# Reviewing a minibinder against dTDP-4-dehydrorhamnose 3,5-epimerase

The starting design is a 63-residue minibinder that lays two helices across strands and loops of its target, a dTDP-4-dehydrorhamnose 3,5-epimerase from the TACK group.

Target sequence: MIFTETPLKDVFVIEIKKLTDERGFFARSWDKKIFEQNKLNSNLVQCNISFNAKKGTIRGMHFQKAPHEESKLVRCVKGSVYEVAVDLRVDSKTYLQWFGITLSSENLKMLYVPEGFALGFQTLEDNTELFYQMSHEYVPQSSNGIRWNDPKLNICWPLTPTIISEKDKQLQFVK

Starting design: MKTREEKLRIVKFMLEDLKIIAKLLKEELEKPDISEEEREERIKAFEKQAQWKEEAVKELLED

Structure prediction before any mutation:
């Protein structure tokens, strides 16, 4: 695995190495000891599947409030997404800046996002599926978010949005 | 402190990302039902992202 820190401190793009033969390939997508050695949160508590039928679907921007903050490791297992992390750490030099990257079943890249970030994505293909790991369980009363089209964030989404939940449409703007 | 290889890898990721977004944006802007307001808004957002990435690359390479 290759860990490359993005311009947002503590946010990493993770590349895996495929071991290929006539059957296909094998690749390790997560390793507790390797994450610990790179000082990433290795406390794997929950894993989730997000299936999205329609291209252009947006989910986000989501986070959990203290004391239930989580880190996430995200990969695309089918199709592709534009995955976006937003820095919500008030003392960060990159506060309210964002980093986006395409994750796909073809590129096998992963995005690691620590506590203190909001996370969201737009699907770039129909029938796109994400698999993501969390360092804390989902706690509904700590769930929070920032609207996908917040003018202070000014996220450049690659496509015109097609489906956004009513809950996500009604998220607050950054104060 | 980042190594030269790490810096080049970050630059590569940002350039690949911009190429993908630009291709998708071009396809969206060519749709007949896009309003002039939406067209302008999407172009401005892309320009801001490109500028931010350009500044990030400049800062990265100055080390």

Helix 1 makes most of the contacts. Its Phe13 rests on target Thr4, Val13, Glu15 and Lys109, flanked by salt bridges from Arg9 to target Glu15 and from Glu16 to target Lys109. Further along, its Asp17 hydrogen bonds to target Tyr82, and its Leu24 meets target Leu124 and Leu159. Helix 2 runs beside the target's Trp98 and its loop from Cys156 to Leu159.

All structures and outcomes here come from computation, not from experiment. Each variant is built on and compared with the best design so far, called the template.

## Alanine in place of Gln49, isoleucine in place of Val57

In helix 2, Gln49 hydrogen bonds to target Tyr82 and lies against target Trp98 and Cys156, while Val57 has no lasting contact. With alanine and isoleucine there, predicted binding is stronger, and the variant becomes the template.

Ala49 only grazes target Cys156, and Ile57 stays off the interface. Binder Asp17 now engages target Ile101 and Thr102, so the smaller side chain may let the helices settle differently, though neither mutation is tested alone.

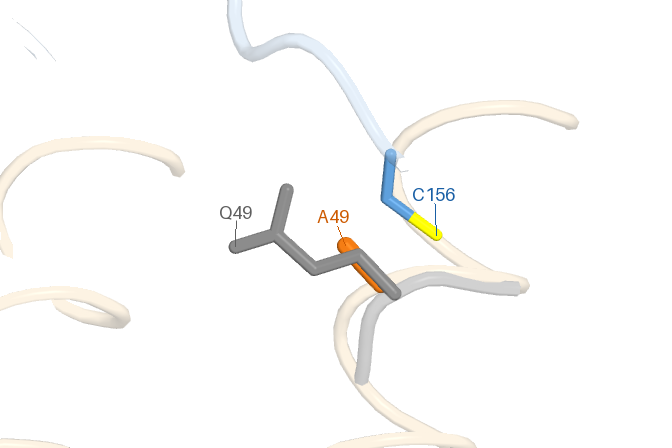
Alanine (orange) in place of Gln49 (gray) near target Cys156 (blue), with the old binder laid onto the new pose. These views use one predicted model apiece and draw its polar contacts as dashes; the discussion ignores those that don't recur across predictions.

## Glutamine in place of Phe13, arginine in place of Met14

Binder Phe13 covers target Thr4, Val13, Glu15, Ile101 and Lys109, and its neighbor Met14 brushes target Pro7 and Phe99. The pair of mutations is predicted to diminish binding sharply and is dropped.

Gln13 keeps only target Val13 and Lys109, and Arg14 leans on target Pro7. Binder Arg9 and Ile10 lose packing contacts, and Glu16 loses its salt bridge. The missing ring, a new charge beside a nonpolar patch, or both may unsettle helix 1.

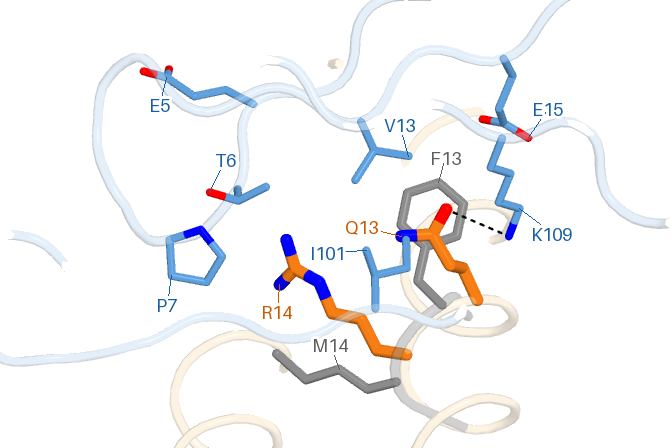
Glutamine and arginine in place of Phe13 and Met14, with target residues including Pro7, Val13 and Lys109.

## Histidine in place of Lys2, glutamate in place of Arg9, methionine in place of Glu28

Lys2, in the binder's opening loop, contacts target Glu5 and Thr6. Arg9 touches target Ile2 and pairs with target Glu15, while Glu28 rests on target Leu159. The predicted effect is strongly negative, so the template stands.

The variant cannot be placed reliably on the target. Repulsion between Glu9 and target Glu15 is a plausible cause, but the other mutations may contribute.

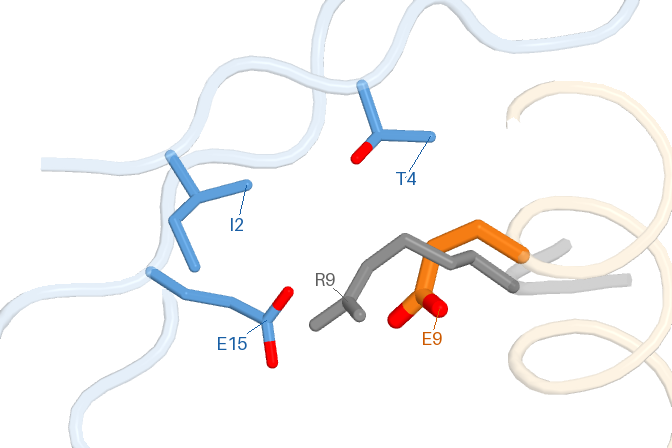
Glutamate in place of Arg9, beside target Ile2, Thr4 and Glu15.

## Serine in place of Lys2, tryptophan in place of Arg9, leucine in place of Asp17

Binder Lys2 and Arg9 change again, now with Asp17, which sits against target Ile101 and hydrogen bonds to the backbone and side chain of target Thr102. This variant is predicted to bind far more weakly and is set aside.

No dependable pose emerges. Leucine cannot make the aspartate's hydrogen bonds, nor tryptophan the arginine's salt bridge, and either loss could matter.

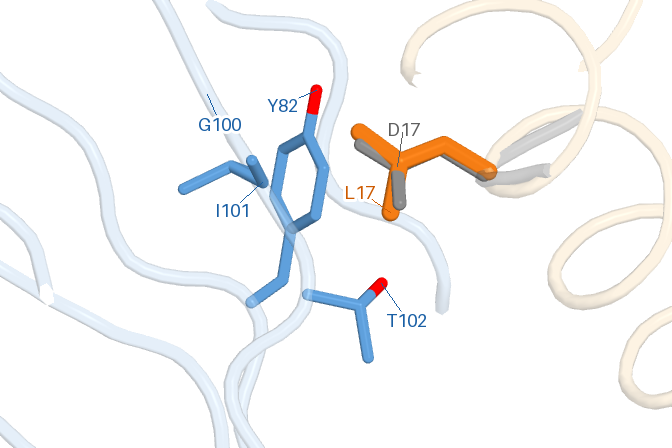
Leucine in place of Asp17, laid onto the template's pose near target Tyr82, Gly100, Ile101 and Thr102.

## Lysine in place of Arg9, threonine in place of Ile20

In helix 1, Arg9 contacts target Ile2 and Glu15, and Ile20 lies against target Thr102. Together the mutations are predicted to be deleterious, and neither is kept.

Lys9 preserves the salt bridge but not the contact with target Ile2, and Thr20 only skims target Leu124. Since the charge is unchanged, reduced packing is the likelier explanation.

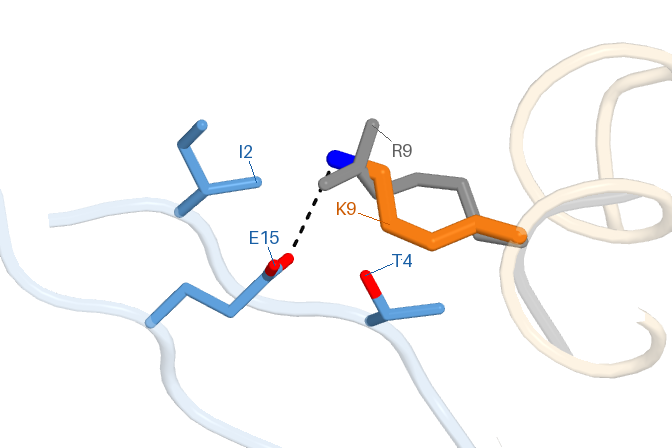
Lysine in place of Arg9, near target Ile2, Thr4 and Glu15.

## Glutamate in place of Phe13, serine in place of Glu16

Both binder residues meet target Lys109, Phe13 as part of its broad footprint and Glu16 through a salt bridge. The change is predicted to be neutral, and the template stays.

Glu13 touches target Ile101 and takes over the bridge to target Lys109, while Ser16 makes no stable contact. The relocated charge pair may compensate, and the aromatic ring appears dispensable in this setting.

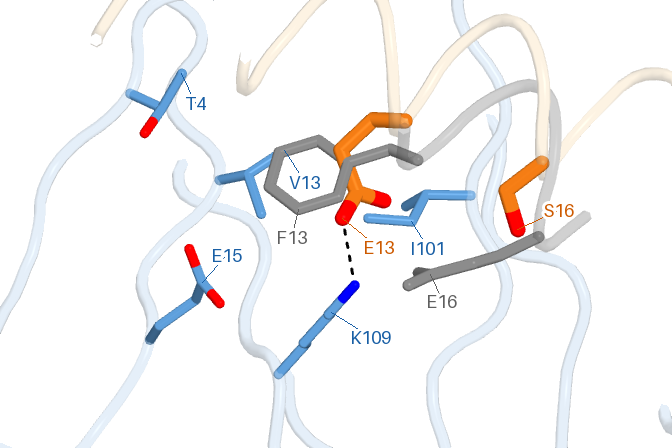
Glutamate and serine in place of Phe13 and Glu16, with target Thr4, Val13, Glu15, Ile101 and Lys109.

## Isoleucine in place of Arg9, aspartate in place of Met14, lysine in place of Asp17

Along helix 1, Arg9 pairs with target Glu15, Met14 lightly touches target Pro7 and Phe99, and Asp17 bonds to target Thr102. Predicted binding is much weaker, and the variant is discarded.

Its placement is too uncertain to read contacts from. The mutations remove a salt bridge partner, put an acid near nonpolar residues and reverse the charge at position 17, any of which might be responsible.

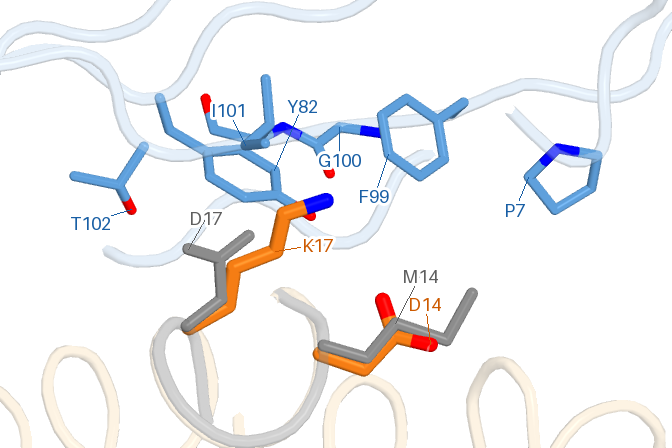
Lysine and aspartate in place of Asp17 and Met14, laid onto the template's pose near target Pro7, Tyr82 and Phe99 through Thr102.

## Glutamate in place of Phe13, glutamate in place of Arg42

Binder Phe13 spans the patch around target Val13. Arg42, in helix 2, hydrogen bonds to the backbone of target Pro158 and lies along target Leu159. The combination is predicted to be strongly deleterious and is not retained.

Glu13 again bridges to target Lys109 but also approaches the like-charged target Glu15, while Glu42 bonds to target Thr160. Binder Arg9 loses target Ile2, binder Leu24 loses target Leu159, and target Lys55 gains both a bridge to binder Glu28 and a like-charged neighbor in binder Lys31. Because Glu13 is tolerated alongside Ser16, the cost may come from losing Arg42 or from crowding acids while Glu16 remains.

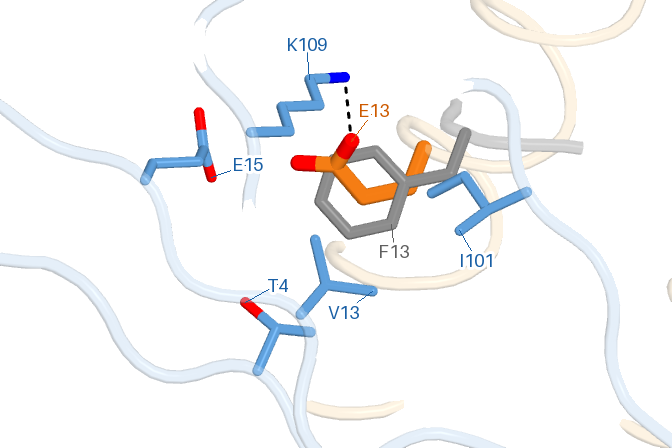
Glutamate in place of Phe13, among target Thr4, Val13, Glu15, Ile101 and Lys109.

## Tyrosine in place of Met14, asparagine in place of Trp52, aspartate in place of Glu59

Binder Met14 grazes target Pro7 and Phe99, Trp52 hardly reaches target Trp98 and Asn154, and Glu59 has no regular partner. These mutations are predicted to boost binding, and all three enter the template.

Tyr14 packs against target Phe99, and Asn52 fits against target Trp98 and Cys156. Turning marginal contacts into closer ones probably explains the gain, though the individual shares are unknown. Asp59 remains off the interface.

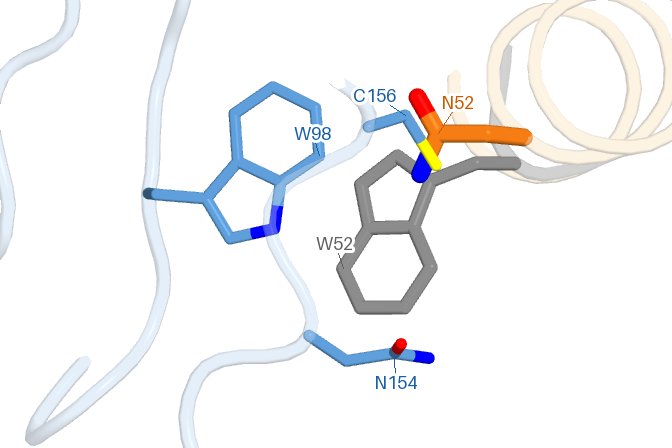
Asparagine in place of Trp52, beside target Trp98, Asn154 and Cys156.

## Valine in place of Ile20, serine in place of Asn52

Binder Ile20 contacts target Thr102, and Asn52 contacts target Trp98 and Cys156. Shortening both leaves predicted binding about the same, and the template is unchanged.

Val20 still reaches target Thr102, while Ser52 keeps only a light touch on its partners. This suggests that close packing at position 52 is not essential.

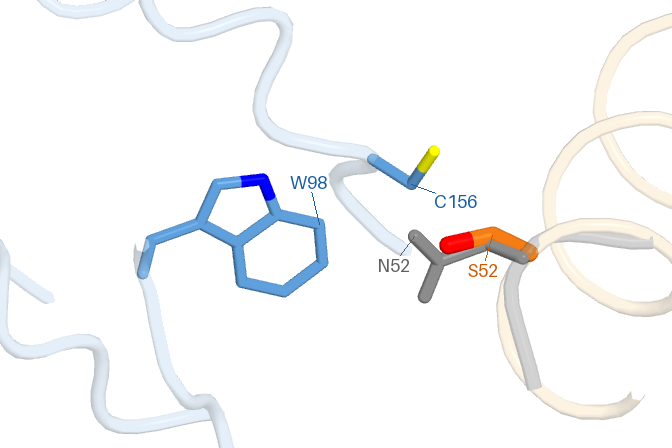
Serine in place of Asn52, with target Trp98 and Cys156.

## Aspartate in place of Glu41

Glu41, in helix 2, just reaches target Thr160. The predicted effect is neutral, so glutamate stays. Asp41 has no persistent contact, implying that the original one contributes little.

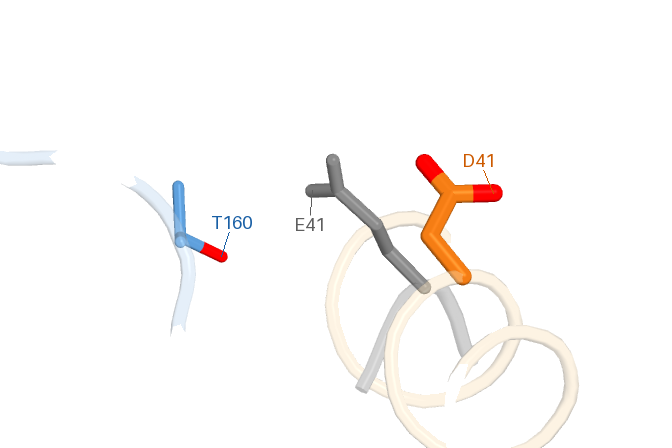
Aspartate in place of Glu41, near target Thr160.

## Leucine in place of Lys48

Binder Lys48 makes a glancing contact with target Cys156. The variant is predicted to bind about as tightly as the template and is not adopted. Leu48 touches the same residue just as lightly, so its nonpolar surface probably finds little to bury against.

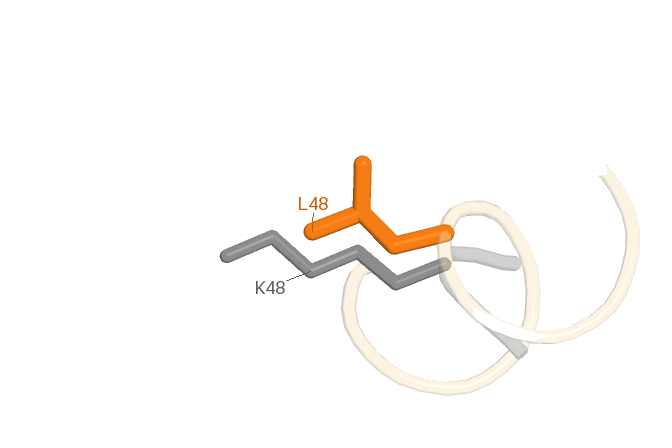
Leucine in place of Lys48, with no target residue close enough to be drawn.

## Aspartate in place of Glu28

In the current template, Glu28 of helix 1 forms a salt bridge with target Lys55. The shorter acid is predicted to be neutral, and Glu28 is kept. Asp28 gives up the bridge and brushes target Leu159, so this particular charge pair seems expendable.

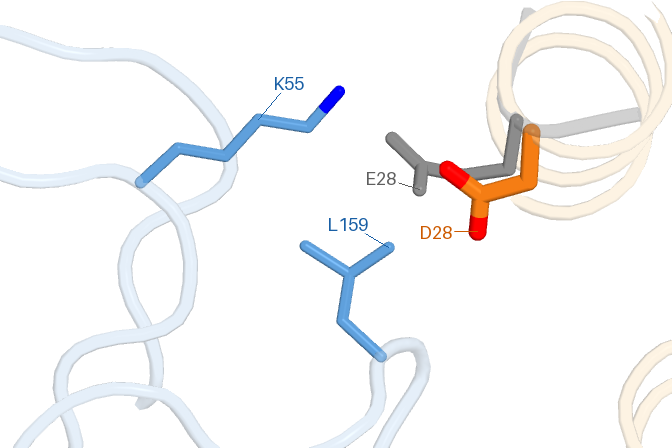
Aspartate in place of Glu28, with target Lys55 and Leu159.

## Proline in place of Phe46

Phe46 sits within helix 2 and makes no sustained contact with the target. The predicted effect is positive, and this variant becomes the template.

Pro46 itself only skims target Pro158. However, binder Ala45 gains packing with target Leu159, and binder Lys53 with target Tyr82. Binder Lys2 trades packing against target Thr6 for a bond to the backbone of target Glu5, while Arg9 loses target Ile2 and a hydrogen bond to target Thr4. Proline often bends or breaks a helix, and here it may reseat helix 2 favorably.

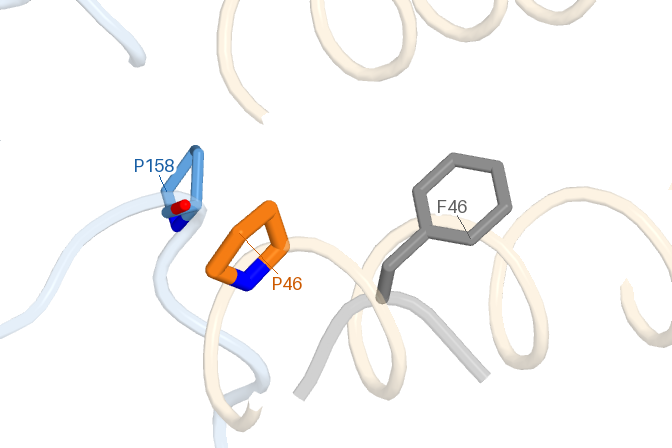
Proline in place of Phe46, near target Pro158.

## Threonine in place of Glu27, tyrosine in place of Ala49

Binder Glu27 now holds the salt bridge to target Lys55, and Ala49 lightly touches target Cys156, Trp157 and Pro158. The variant is predicted to bind more weakly and is not carried forward.

Thr27 loses the bridge. Tyr49 presses on target Tyr82 and Pro158, and binder Asp17 and Ile21 gain contacts. Yet binder Lys53 loses packing with target Tyr82 and a bond to the backbone of target Gly100, and Lys2 loses its bond to the backbone of target Glu5. The ring may displace Lys53, although the missing bridge could also account for the decline.

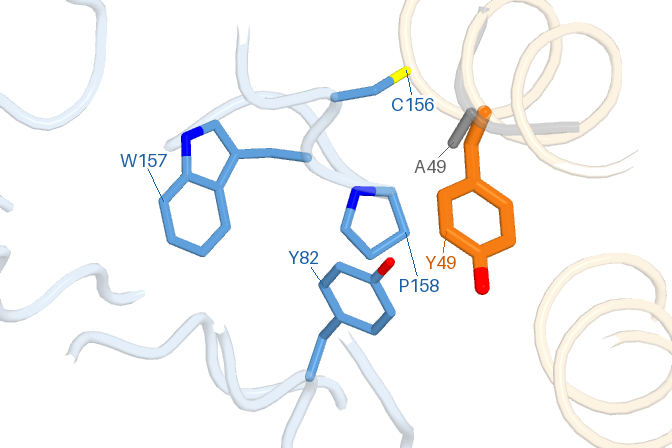
Tyrosine in place of Ala49, among target Tyr82, Cys156, Trp157 and Pro158.

## Glutamine in place of Asp17

Binder Asp17 still rests on target Ile101 and hydrogen bonds to target Thr102. This single mutation is predicted to diminish binding greatly, so aspartate stays.

The variant has no reliable pose. Glutamine can form hydrogen bonds too, which suggests that the site depends on aspartate's shorter reach, its charge, or both.

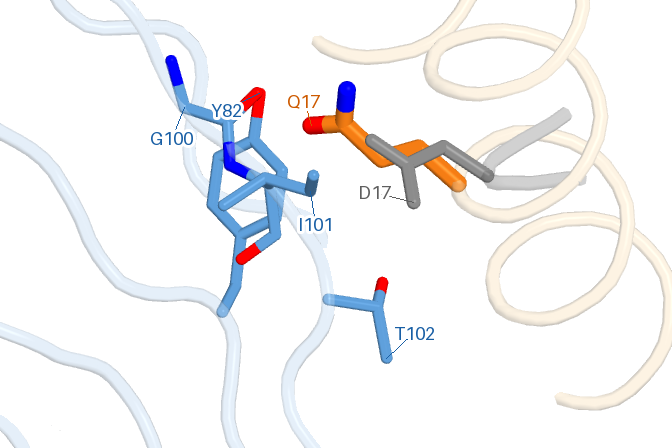
Glutamine in place of Asp17, laid onto the template's pose beside target Tyr82, Gly100, Ile101 and Thr102.

## The final design and what the target favors

The best design is the template that gains Pro46, and it also carries Tyr14, Ala49, Asn52, Ile57 and Asp59. It is predicted to bind far more tightly than the starting design, with a confidently modelled interface.

Final design: MKTREEKLRIVKFYLEDLKIIAKLLKEELEKPDISEEEREERIKAPEKAAQNKEEAIKDLLED

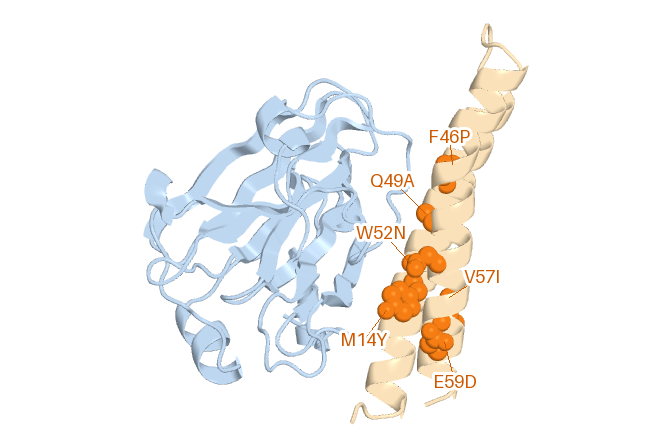
The final complex, with the target pale blue, the binder pale orange and side chains that differ from the start as orange spheres.

The predictions most clearly favor aspartate at binder position 17, bonded to target Thr102. Every variant that replaces it loses a reliable pose, including one with no other mutation. Arginine at position 9 also looks worth keeping, as does Arg42, but neither is changed alone, and in the final model Arg9 only packs against target Thr4.

Elsewhere on helix 1, the favored design sets Tyr14 on target Phe99, a branched nonpolar residue at position 20 on target Thr102, and Leu24 on target Leu124 and Leu159. It offers acids to target Lys109 and Lys55, from positions 16 and 27. Phe13 gives broad coverage, though glutamate is tolerated there when paired with Ser16.

On helix 2, the predictions favor Pro46, a small residue at 49 and a compact one at 52, with Lys53 reaching target Tyr82 and Gly100. Binder positions 28, 41 and 48 tolerate the mutations tried. Beyond replacing Asp17, the combined mutations suggest avoiding clustered acids near target Glu15, charged residues at position 14 and bulk at position 49.